# Designing an antibody Fv against an antibiotic biosynthesis monooxygenase

Our target is an antibiotic biosynthesis monooxygenase from the Terrabacteria group, or possibly one domain of it: MTTMFVRHKVNDYGQWKRAYDEVASVRKAKGVTAASVHRDAKDPNTIIITHQFQNLDAAMAFANSEDLKSAMMKAGVSGPPEFWFSEDIERTPY

Here is the starting Fv, with each chain numbered sequentially: VH: QVQLQQPGAELVRPGASVKLSCKASGYQANLLVLNWFKQRPDQGLEWIGRIIMIISSTHYNQKFKDKAILTVDRSSSTAYMQLSSLTSEDSAVYYCTRLRYDDGGNKILDYWGQGTSVTVSS VL: DVVMTQTPLSLPVSLGDQASISCRSSQTLLNSNGNTLLHWYLQKPGQSPKLLIYKVSNRESGVPDRFSGSGSGTDFTLKISRVEAEDLGVYFCSQTLQYPYTFGGGTKLEIK

Predicted starting complex, target first:
Amino acid sequence: MTTMFVRHKVNDYGQWKRAYDEVASVRKAKGVTAASVHRDAKDPNTIIITHQFQNLDAAMAFANSEDLKSAMMKAGVSGPPEFWFSEDIERTPY
Amino acid sequence: QVQLQQPGAELVRPGASVKLSCKASGYQANLLVLNWFKQRPDQGLEWIGRIIMIISSTHYNQKFKDKAILTVDRSSSTAYMQLSSLTSEDSAVYYCTRLRYDDGGNKILDYWGQGTSVTVSS
Amino acid sequence: DVVMTQTPLSLPVSLGDQASISCRSSQTLLNSNGNTLLHWYLQKPGQSPKLLIYKVSNRESGVPDRFSGSGSGTDFTLKISRVEAEDLGVYFCSQTLQYPYTFGGGTKLEIK
């Protein structure tokens, strides 16, 4: 399993969140198996997102898609996104 | 618009090494997956390997694993291929090319750099 | 390795002719998602390869509609309905189903 982390700024959280929620089926169709959304504690218009994928190829395909680029622009992403790609090792519920 | 800039020519001596550059520019250039190919005159294209630029993850054609090393300088969005122990068999044009993913995640080599002509001469 | 075999090696034509180029793969190029990962390129003298057709029959943006691709399984064809001077060069088929990615040996389209 691969987790992609994305950090980017948005113009307005409400606008971004509505646009993000509207394309949930597209994320699923492009191989996202789980997602989380976080607001930076210092700057609440900086958003940190995680998307899980079955493998690195699926994550790279998603990150490089024109659909994602278009969706970010429409949602009001206001700066270059930053990306991290990781191998999932463990998840521990307490 | 993604662009891949390669130097036009390199002249090198047998036994030396050469480091070929491929400078990516455009939106999110460090997210690119770049592939390298060798083309000798009157021969087909041979795949050398690929690099996922943002994490420097490589995969090599077994034929080239002892010949080529792929690296990235992310600060300049520049990929490199180092060729070692050069012989006349290494004289070729070397291309870097972008891997595009379509809506189904299918891989397509859609944009090619101009290529670097390497001449190994005694 | 997936071997890609092109015929003919040289295809002399007159301008305005129809041209047809064949590519055979040593195994199916169909992936688990139902996509066939066979592509066509044109390399003009002194230039890098340019993508013409991807996934058998899809024209890349900016490619004239006189180019068409077809085929299934292991047998594929590129057709040019009316050859123009700008179409001359070497045509390659390729596959991206599996590593190593491989190309056919090329077909040179040239004037009679």
């Amino acid at each position: 399993m691969t987790t992609m982390f994305v950090r980017h700024k948005v113009n307005d959280y409400g606008q971004w969140k509505r646009a993000y929620d509207e394309v949930a089926s597209v994320r699923k169709a492009k191989g996202v198996t789980a997602a989380s959304v976080h607001r930076d504690a210092k700057d609440p218009n900086t958003i940190i997102i995680t998307h899980q994928f079955q493998n690195l190829d699926a994550a790279m395909a998603f990150a490089n898609s024109e659909d994602l680029k278009s969706a970010m622009m429409k949602a009001g992403v206001s700066g270059p996104p930053e990306f991290w790609f990781s191998e999932d090792i463990e998840r521990t519920p307490y | 618009q993604v662009q891949l800039q390669q130097p036009g020519a390199e002249l090198v001596r047998p036994g030396a090494s050469v480091k070929l550059s491929c400078k990516a520019s455009g939106y999110q250039a460090n997210l690119l997956v770049l592939n390298w190919f060798k083309q000798r005159p009157d021969q087909g294209l041979e795949w050398i390997g690929r690099i996922i630029m943002i994490i420097s993850s490589t995969h090599y054609n077994q034929k080239f694993k002892d010949k080529a090393i792929l690296t990235v300088d992310r600060s300049s969005s520049t990929a490199y291929m180092q060729l070692s122990s050069l012989t006349s068999e290494d004289s070729a044009v070397y291309y870097c090319t972008r891997l595009r993913y379509d809506d189904g995640g299918n891989k397509i080599l859609d944009y090619w750099g101009q290529g670097t002509s390497v001449t190994v001469s005694s | 390795d997936v071997v890609m075999t092109q015929t003919p090696l040289s295809l002399p034509v007159s301008l305005g002719d129809q041209a047809s180029i064949s590519c055979r793969s040593s195994q199916t190029l169909l992936n688990s998602n139902g996509n066939t990962l066979l592509h066509w390129y044109l390399q003009k003298p002194g230039q890098s390869p340019k993508l013409l057709i991807y996934k058998v029959s899809n024209r890349e943006s900016g490619v004239p509609d006189r180019f068409s691709g077809s085929g299934s399984g292991t047998d594929f064809t590129l057709k040019i309905s009316r050859v123009e001077a700008e179409d001359l060069g070497v045509y390659f088929c390729s596959q991206t189903l599996q590593y190593p990615y491989t190309f056919g040996g090329g077909t040179k389209l040239e004037i009679k």

The structures and binding effects ahead may be plausible, but all are computed and none is measured.

Step 1. Let's talk about changing heavy-chain Tyr27 to Phe and Val33 to Ser, both in CDR-H1. Tyr27 rests against target Lys69, and Val33 grazes target Met60. The pair is predicted to hurt binding, so we drop it. Neither new residue holds a contact, although heavy-chain Gln28 now reaches target Pro81. Either lost contact could be responsible.

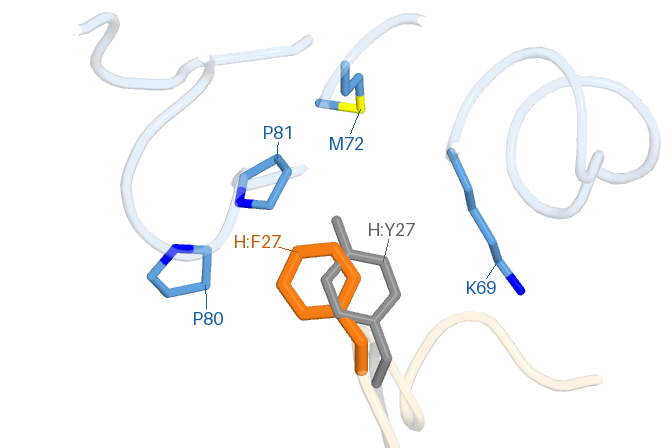
Heavy-chain Tyr27 to Phe near target Lys69 and Pro81, with the old side chain gray, the new one orange and the target blue. Here and below, any dashes link polar atoms that lie close in one sampled model; the text counts only contacts that most of the models share.

Step 2. We change heavy-chain Leu32 to Asn in CDR-H1 and Ile55 to Leu in CDR-H2. Leu32 brushes target Asn64, while Ile55 lies against target Leu56 and Phe85. With both changes present, predicted binding appears enhanced, and this becomes the working design. Both positions keep their partners, and heavy-chain Gln28 gains a hydrogen bond to the backbone of target Pro81. Leucine may fit the hydrophobic patch better, but we cannot separate the two changes.

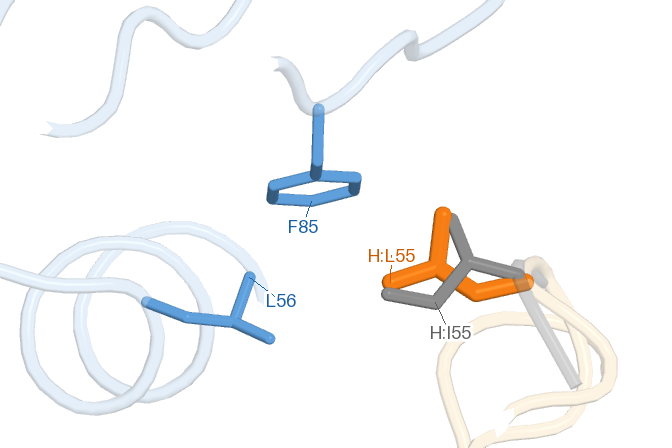
Heavy-chain Ile55 to Leu, with target Leu56 and Phe85.

Step 3. Our variant here is heavy-chain Tyr101 to Trp in CDR-H3, where tyrosine covers Met60 and Ala61 on a target helix. Its predicted binding is stronger than the working design's, so we keep it. Tryptophan retains both contacts and adds target Asn64, probably because its larger ring spans more of the helix.

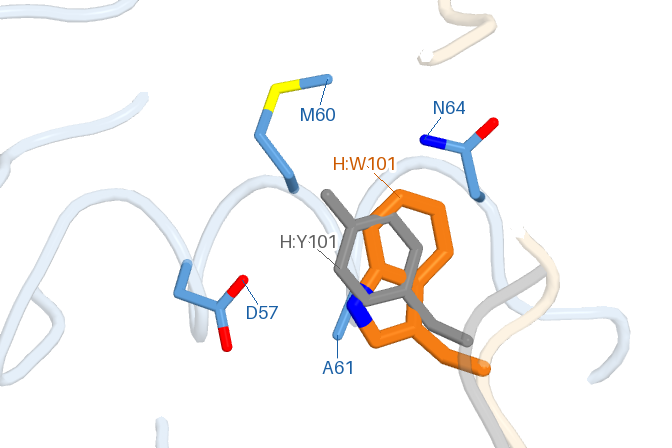
Heavy-chain Tyr101 to Trp, with target Asp57, Met60, Ala61 and Asn64.

Step 4. Take heavy-chain Leu55 to Arg, replacing the leucine beside target Leu56 and Phe85. Against the working design, the prediction is far weaker, and leucine stays. Arginine reaches both partners and even hydrogen-bonds to the Phe85 backbone. Nearby, heavy-chain Ile52 gains target Leu56, while heavy-chain Ile54 loses target Phe83. Placing a charge on this greasy patch likely costs more than the hydrogen bond repays.

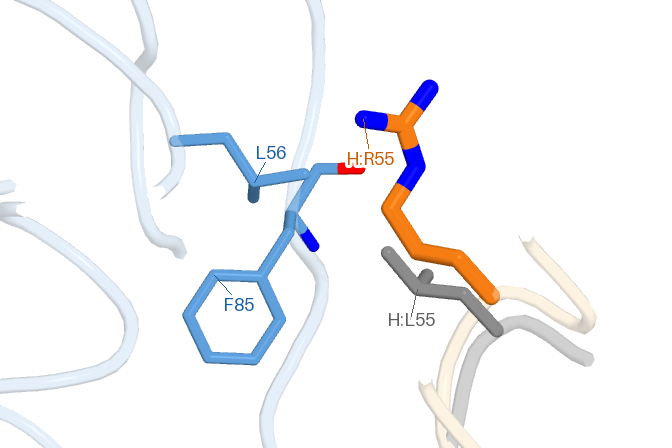
Heavy-chain Leu55 to Arg, with target Leu56 and Phe85.

Step 5. In CDR-H1, we change heavy-chain Gln28 to Leu and Asn30 to Phe. Gln28 hydrogen-bonds to the backbone of target Pro81, and Asn30 has no lasting partner. The variant is expected to surpass the working design, and both changes carry forward. Leu28 meets target Lys69, Pro81 and Phe83, and Phe30 also meets Phe83. Heavy-chain Tyr27 adds target Met73, though heavy-chain Arg98 now sits near the similarly charged target Lys69. Burying more nonpolar surface plausibly explains the pair's gain.

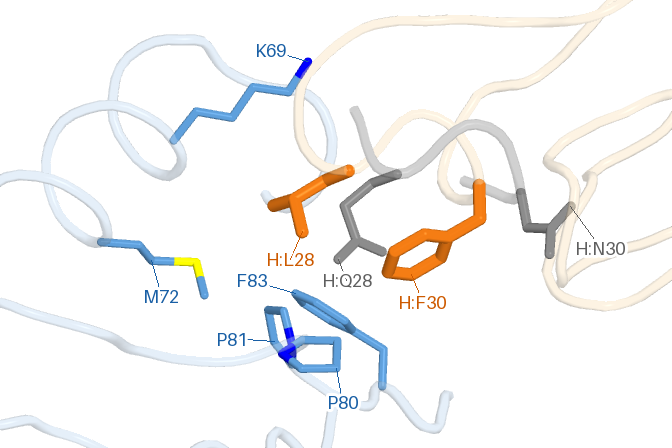
Heavy-chain Gln28 to Leu and Asn30 to Phe, with target Lys69, Pro81 and Phe83.

Step 6. Let's talk about heavy-chain Leu28 to Phe, where leucine touches target Lys69, Pro81 and Phe83. It is predicted to hurt binding, so leucine remains. The ring keeps those partners and adds target Met72, so the contacts alone don't explain the loss. Perhaps its bulk fits awkwardly.

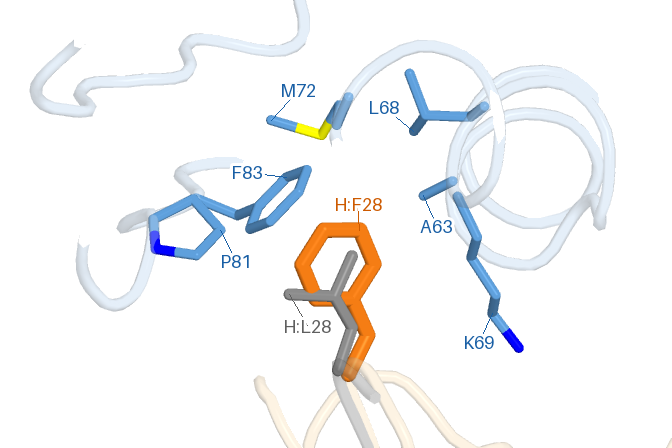
Heavy-chain Leu28 to Phe, with target Lys69, Met72, Pro81 and Phe83.

Step 7. We change heavy-chain Trp101 back to Tyr, removing the ring that spans target Met60, Ala61 and Asn64. With tyrosine present, modelled binding appears diminished, and we keep tryptophan. The Asn64 contact disappears, mirroring step 3 and supporting the idea that the broader ring matters.

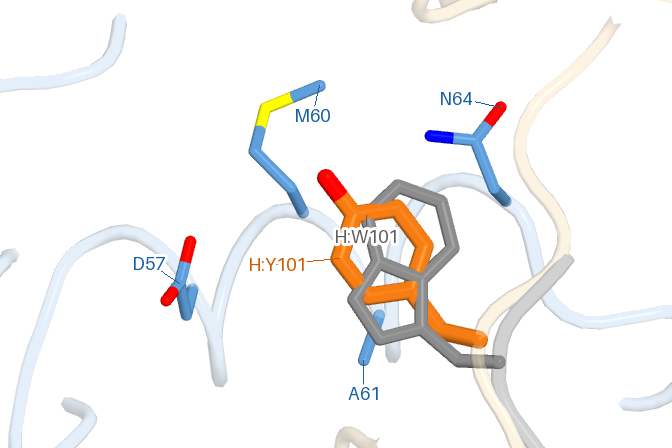
Heavy-chain Trp101 to Tyr, with target Met60, Ala61 and Asn64.

Step 8. The variant to assess is heavy-chain Leu55 to Asn, again at the contact with target Leu56 and Phe85. Its predicted binding is far weaker than the working design's, so we discard it. Asparagine holds neither partner, and heavy-chain Leu28 loses target Phe83. Taken with arginine, this suggests the site needs a nonpolar side chain.

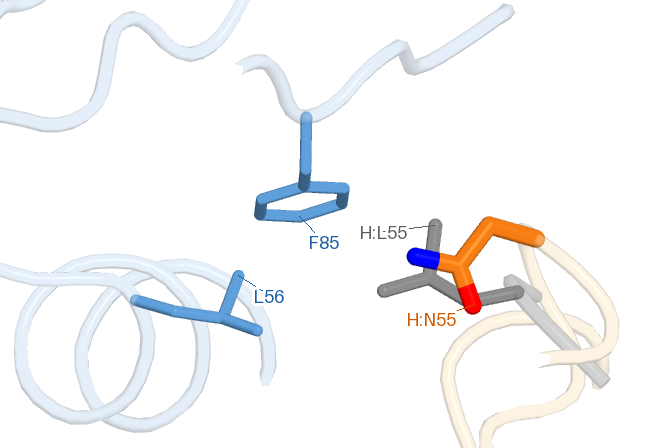
Heavy-chain Leu55 to Asn, with target Leu56 and Phe85.

Step 9. Take heavy-chain Leu28 to Ile, swapping the leucine against target Lys69, Pro81 and Phe83 for its isomer. Against the working design, the prediction is weaker, and leucine stays. The same partners remain, and heavy-chain Trp101 gains a hydrogen bond to target Asp57, so the contacts offer no explanation. Since phenylalanine also falls short, shape may matter here as well as hydrophobicity.

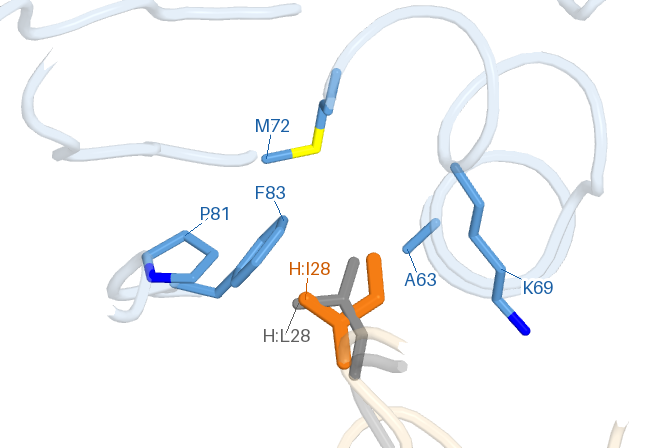
Heavy-chain Leu28 to Ile, with target Lys69, Pro81 and Phe83.

Step 10. In CDR-H3, we change heavy-chain Asp103 to Leu. The aspartate forms a salt bridge with target Lys30. The variant is expected to fall short of the working design, so we set it aside. Leucine only skims the lysine, and the missing charge pair is the likely cost.

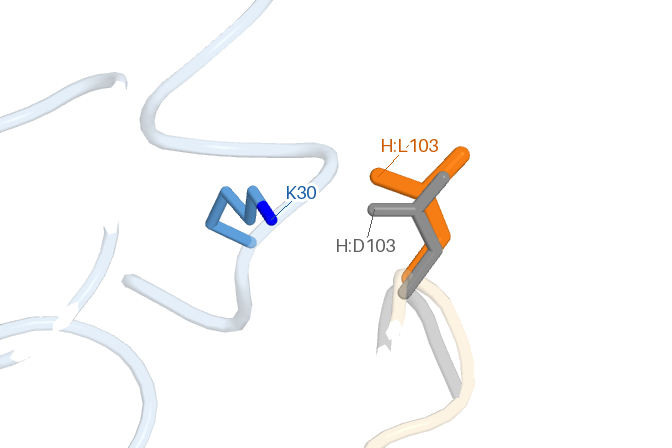
Heavy-chain Asp103 to Leu, with target Lys30.

Step 11. Let's talk about heavy-chain Leu31 to Lys with Leu55 to Ile. Leu31, in CDR-H1, nestles against target Ala63, Phe83 and Phe85 and makes a backbone hydrogen bond with target Asn64. Leu55 touches target Leu56 and Phe85. The pair is predicted to hurt binding severely, and we keep neither change. The complex is too uncertain to read contacts from. Because the starting design accommodates Ile55, suspicion falls on a charged lysine among aromatic rings, though it isn't tested alone.

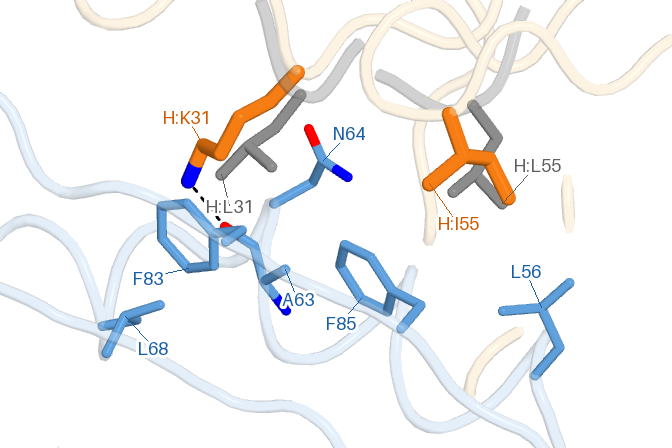
Heavy-chain Leu31 to Lys and Leu55 to Ile, with target Leu56, Ala63, Asn64, Phe83 and Phe85.

Step 12. We change heavy-chain Phe30 to Leu and, in CDR-H3, Lys107 to Ile. Phe30 leans on target Phe83, and Lys107 forms a salt bridge with target Asp57. With both changes present, predicted binding appears greatly diminished, so the working design stands. Neither replacement holds a contact. Heavy-chain Tyr27 also loses target Met73, and heavy-chain Leu28 loses target Lys69. The missing ring, the missing salt bridge or both could be responsible.

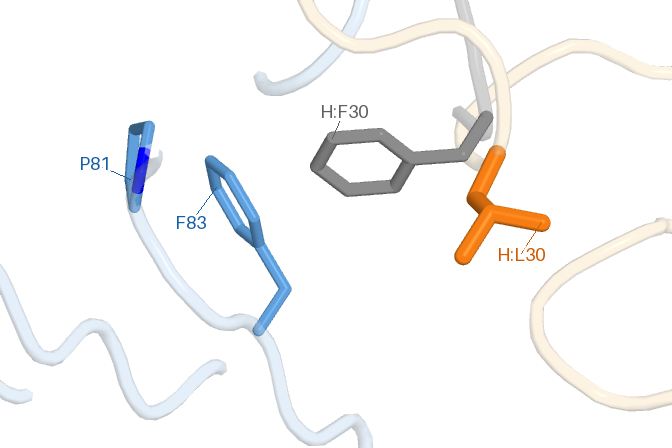
Heavy-chain Phe30 to Leu, with target Pro81 and Phe83.

Step 13. Our variant here is heavy-chain Asn32 back to Leu, where asparagine only brushes target Asn64. Its predicted binding is stronger than the working design's, so we adopt it. Leucine's contact is just as faint. Heavy-chain Trp101 gains a hydrogen bond to target Asp57, while heavy-chain Leu28 loses target Lys69. That bond also appears in step 9, so it is an incomplete explanation, and leucine may instead help shape the loop. The result hints that step 2 owes its gain to Leu55.

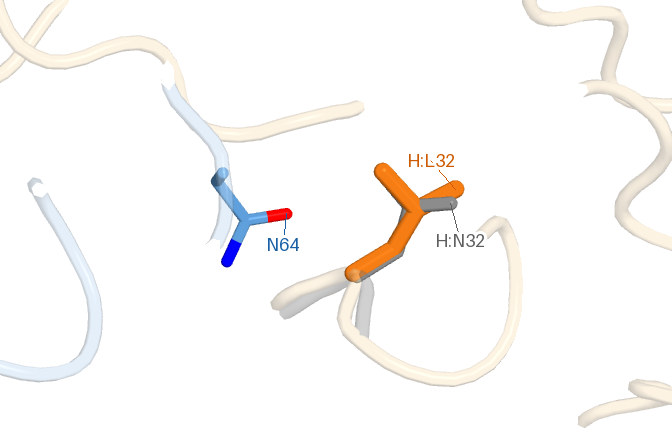
Heavy-chain Asn32 to Leu, with target Asn64.

Step 14. Take heavy-chain Gly104 to Tyr, at a CDR-H3 position with no persistent target contact. Against the working design, the prediction is about equivalent, and glycine stays. Tyrosine finds no partner either, so its extra surface presumably goes unused.

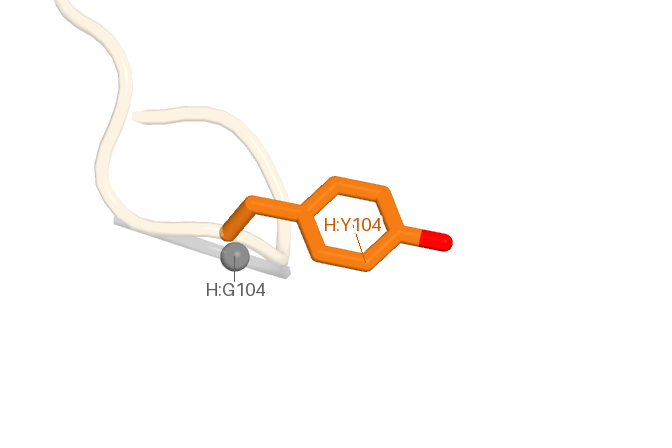
Heavy-chain Gly104 to Tyr, with no target residue near enough to draw.

Step 15. We change heavy-chain Tyr27 to Asp and Leu31 to His. Tyr27 touches target Lys69 and Met73. Leu31 sits against target Ala63, Phe83 and Phe85, with its backbone hydrogen bond to Asn64. The variant is expected to fall far short of the working design, and we leave it behind. No reliable binding arrangement emerges. As in step 11, a more polar residue at position 31 may disrupt the hydrophobic center, but losing Tyr27 could matter too.

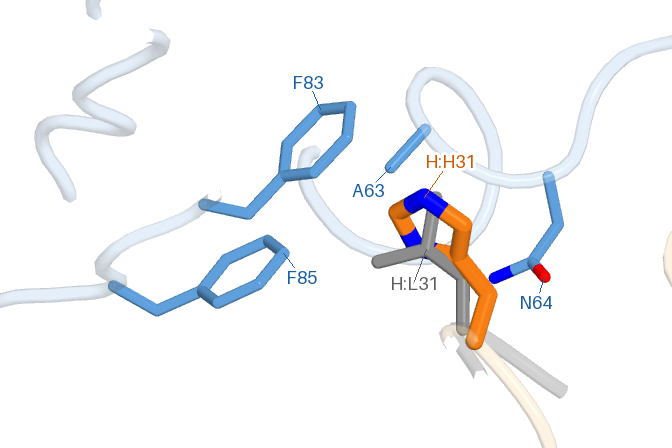
Heavy-chain Leu31 to His, with target Ala63, Asn64, Phe83 and Phe85.

The best design overall comes from step 13. It differs from the start by heavy-chain Gln28 to Leu, Asn30 to Phe, Ile55 to Leu and Tyr101 to Trp, and it is predicted to bind far better, with a confidently modelled interface.

Here is its sequence: VH: QVQLQQPGAELVRPGASVKLSCKASGYLAFLLVLNWFKQRPDQGLEWIGRIIMILSSTHYNQKFKDKAILTVDRSSSTAYMQLSSLTSEDSAVYYCTRLRWDDGGNKILDYWGQGTSVTVSS VL: DVVMTQTPLSLPVSLGDQASISCRSSQTLLNSNGNTLLHWYLQKPGQSPKLLIYKVSNRESGVPDRFSGSGSGTDFTLKISRVEAEDLGVYFCSQTLQYPYTFGGGTKLEIK

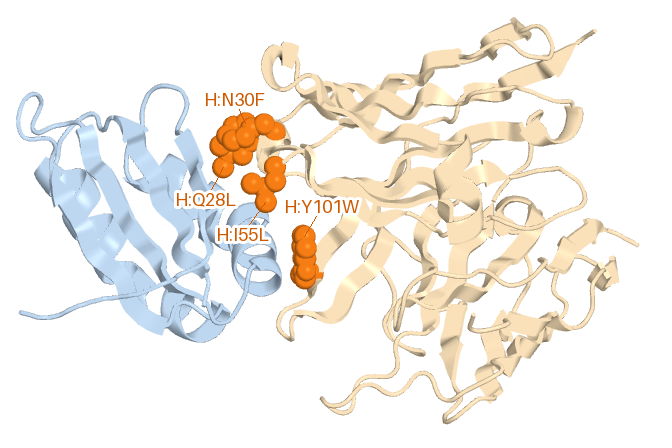
The final complex, with the target pale blue, the binder pale orange and side chains that differ from the start as orange spheres.

So what does this target want? The predictions favor hydrophobic cover over its strand residues Phe83 and Phe85 and the neighboring Pro81, Leu56 and Ala63. Heavy-chain Leu28, Phe30, Leu31, Ile54 and Leu55 supply it, with leucine preferred over isoleucine or phenylalanine at 28.

On the target's helices, they favor a broad tryptophan at heavy-chain 101, across Met60, Ala61 and Asn64 and within hydrogen-bonding reach of Asp57. Heavy-chain Ile52 also covers Met60, and Tyr27 lies against Lys69 and Met73. Just off the interface, leucine does better than asparagine at heavy-chain 32. Charges belong where they have partners: heavy-chain Asp103 with target Lys30, and probably heavy-chain Lys107 with target Asp57.

The predictions argue against polar or charged side chains at heavy-chain 55 and probably 31, and against giving up the salt bridges. They also show no benefit from added bulk at heavy-chain 104, where it finds no partner on the target.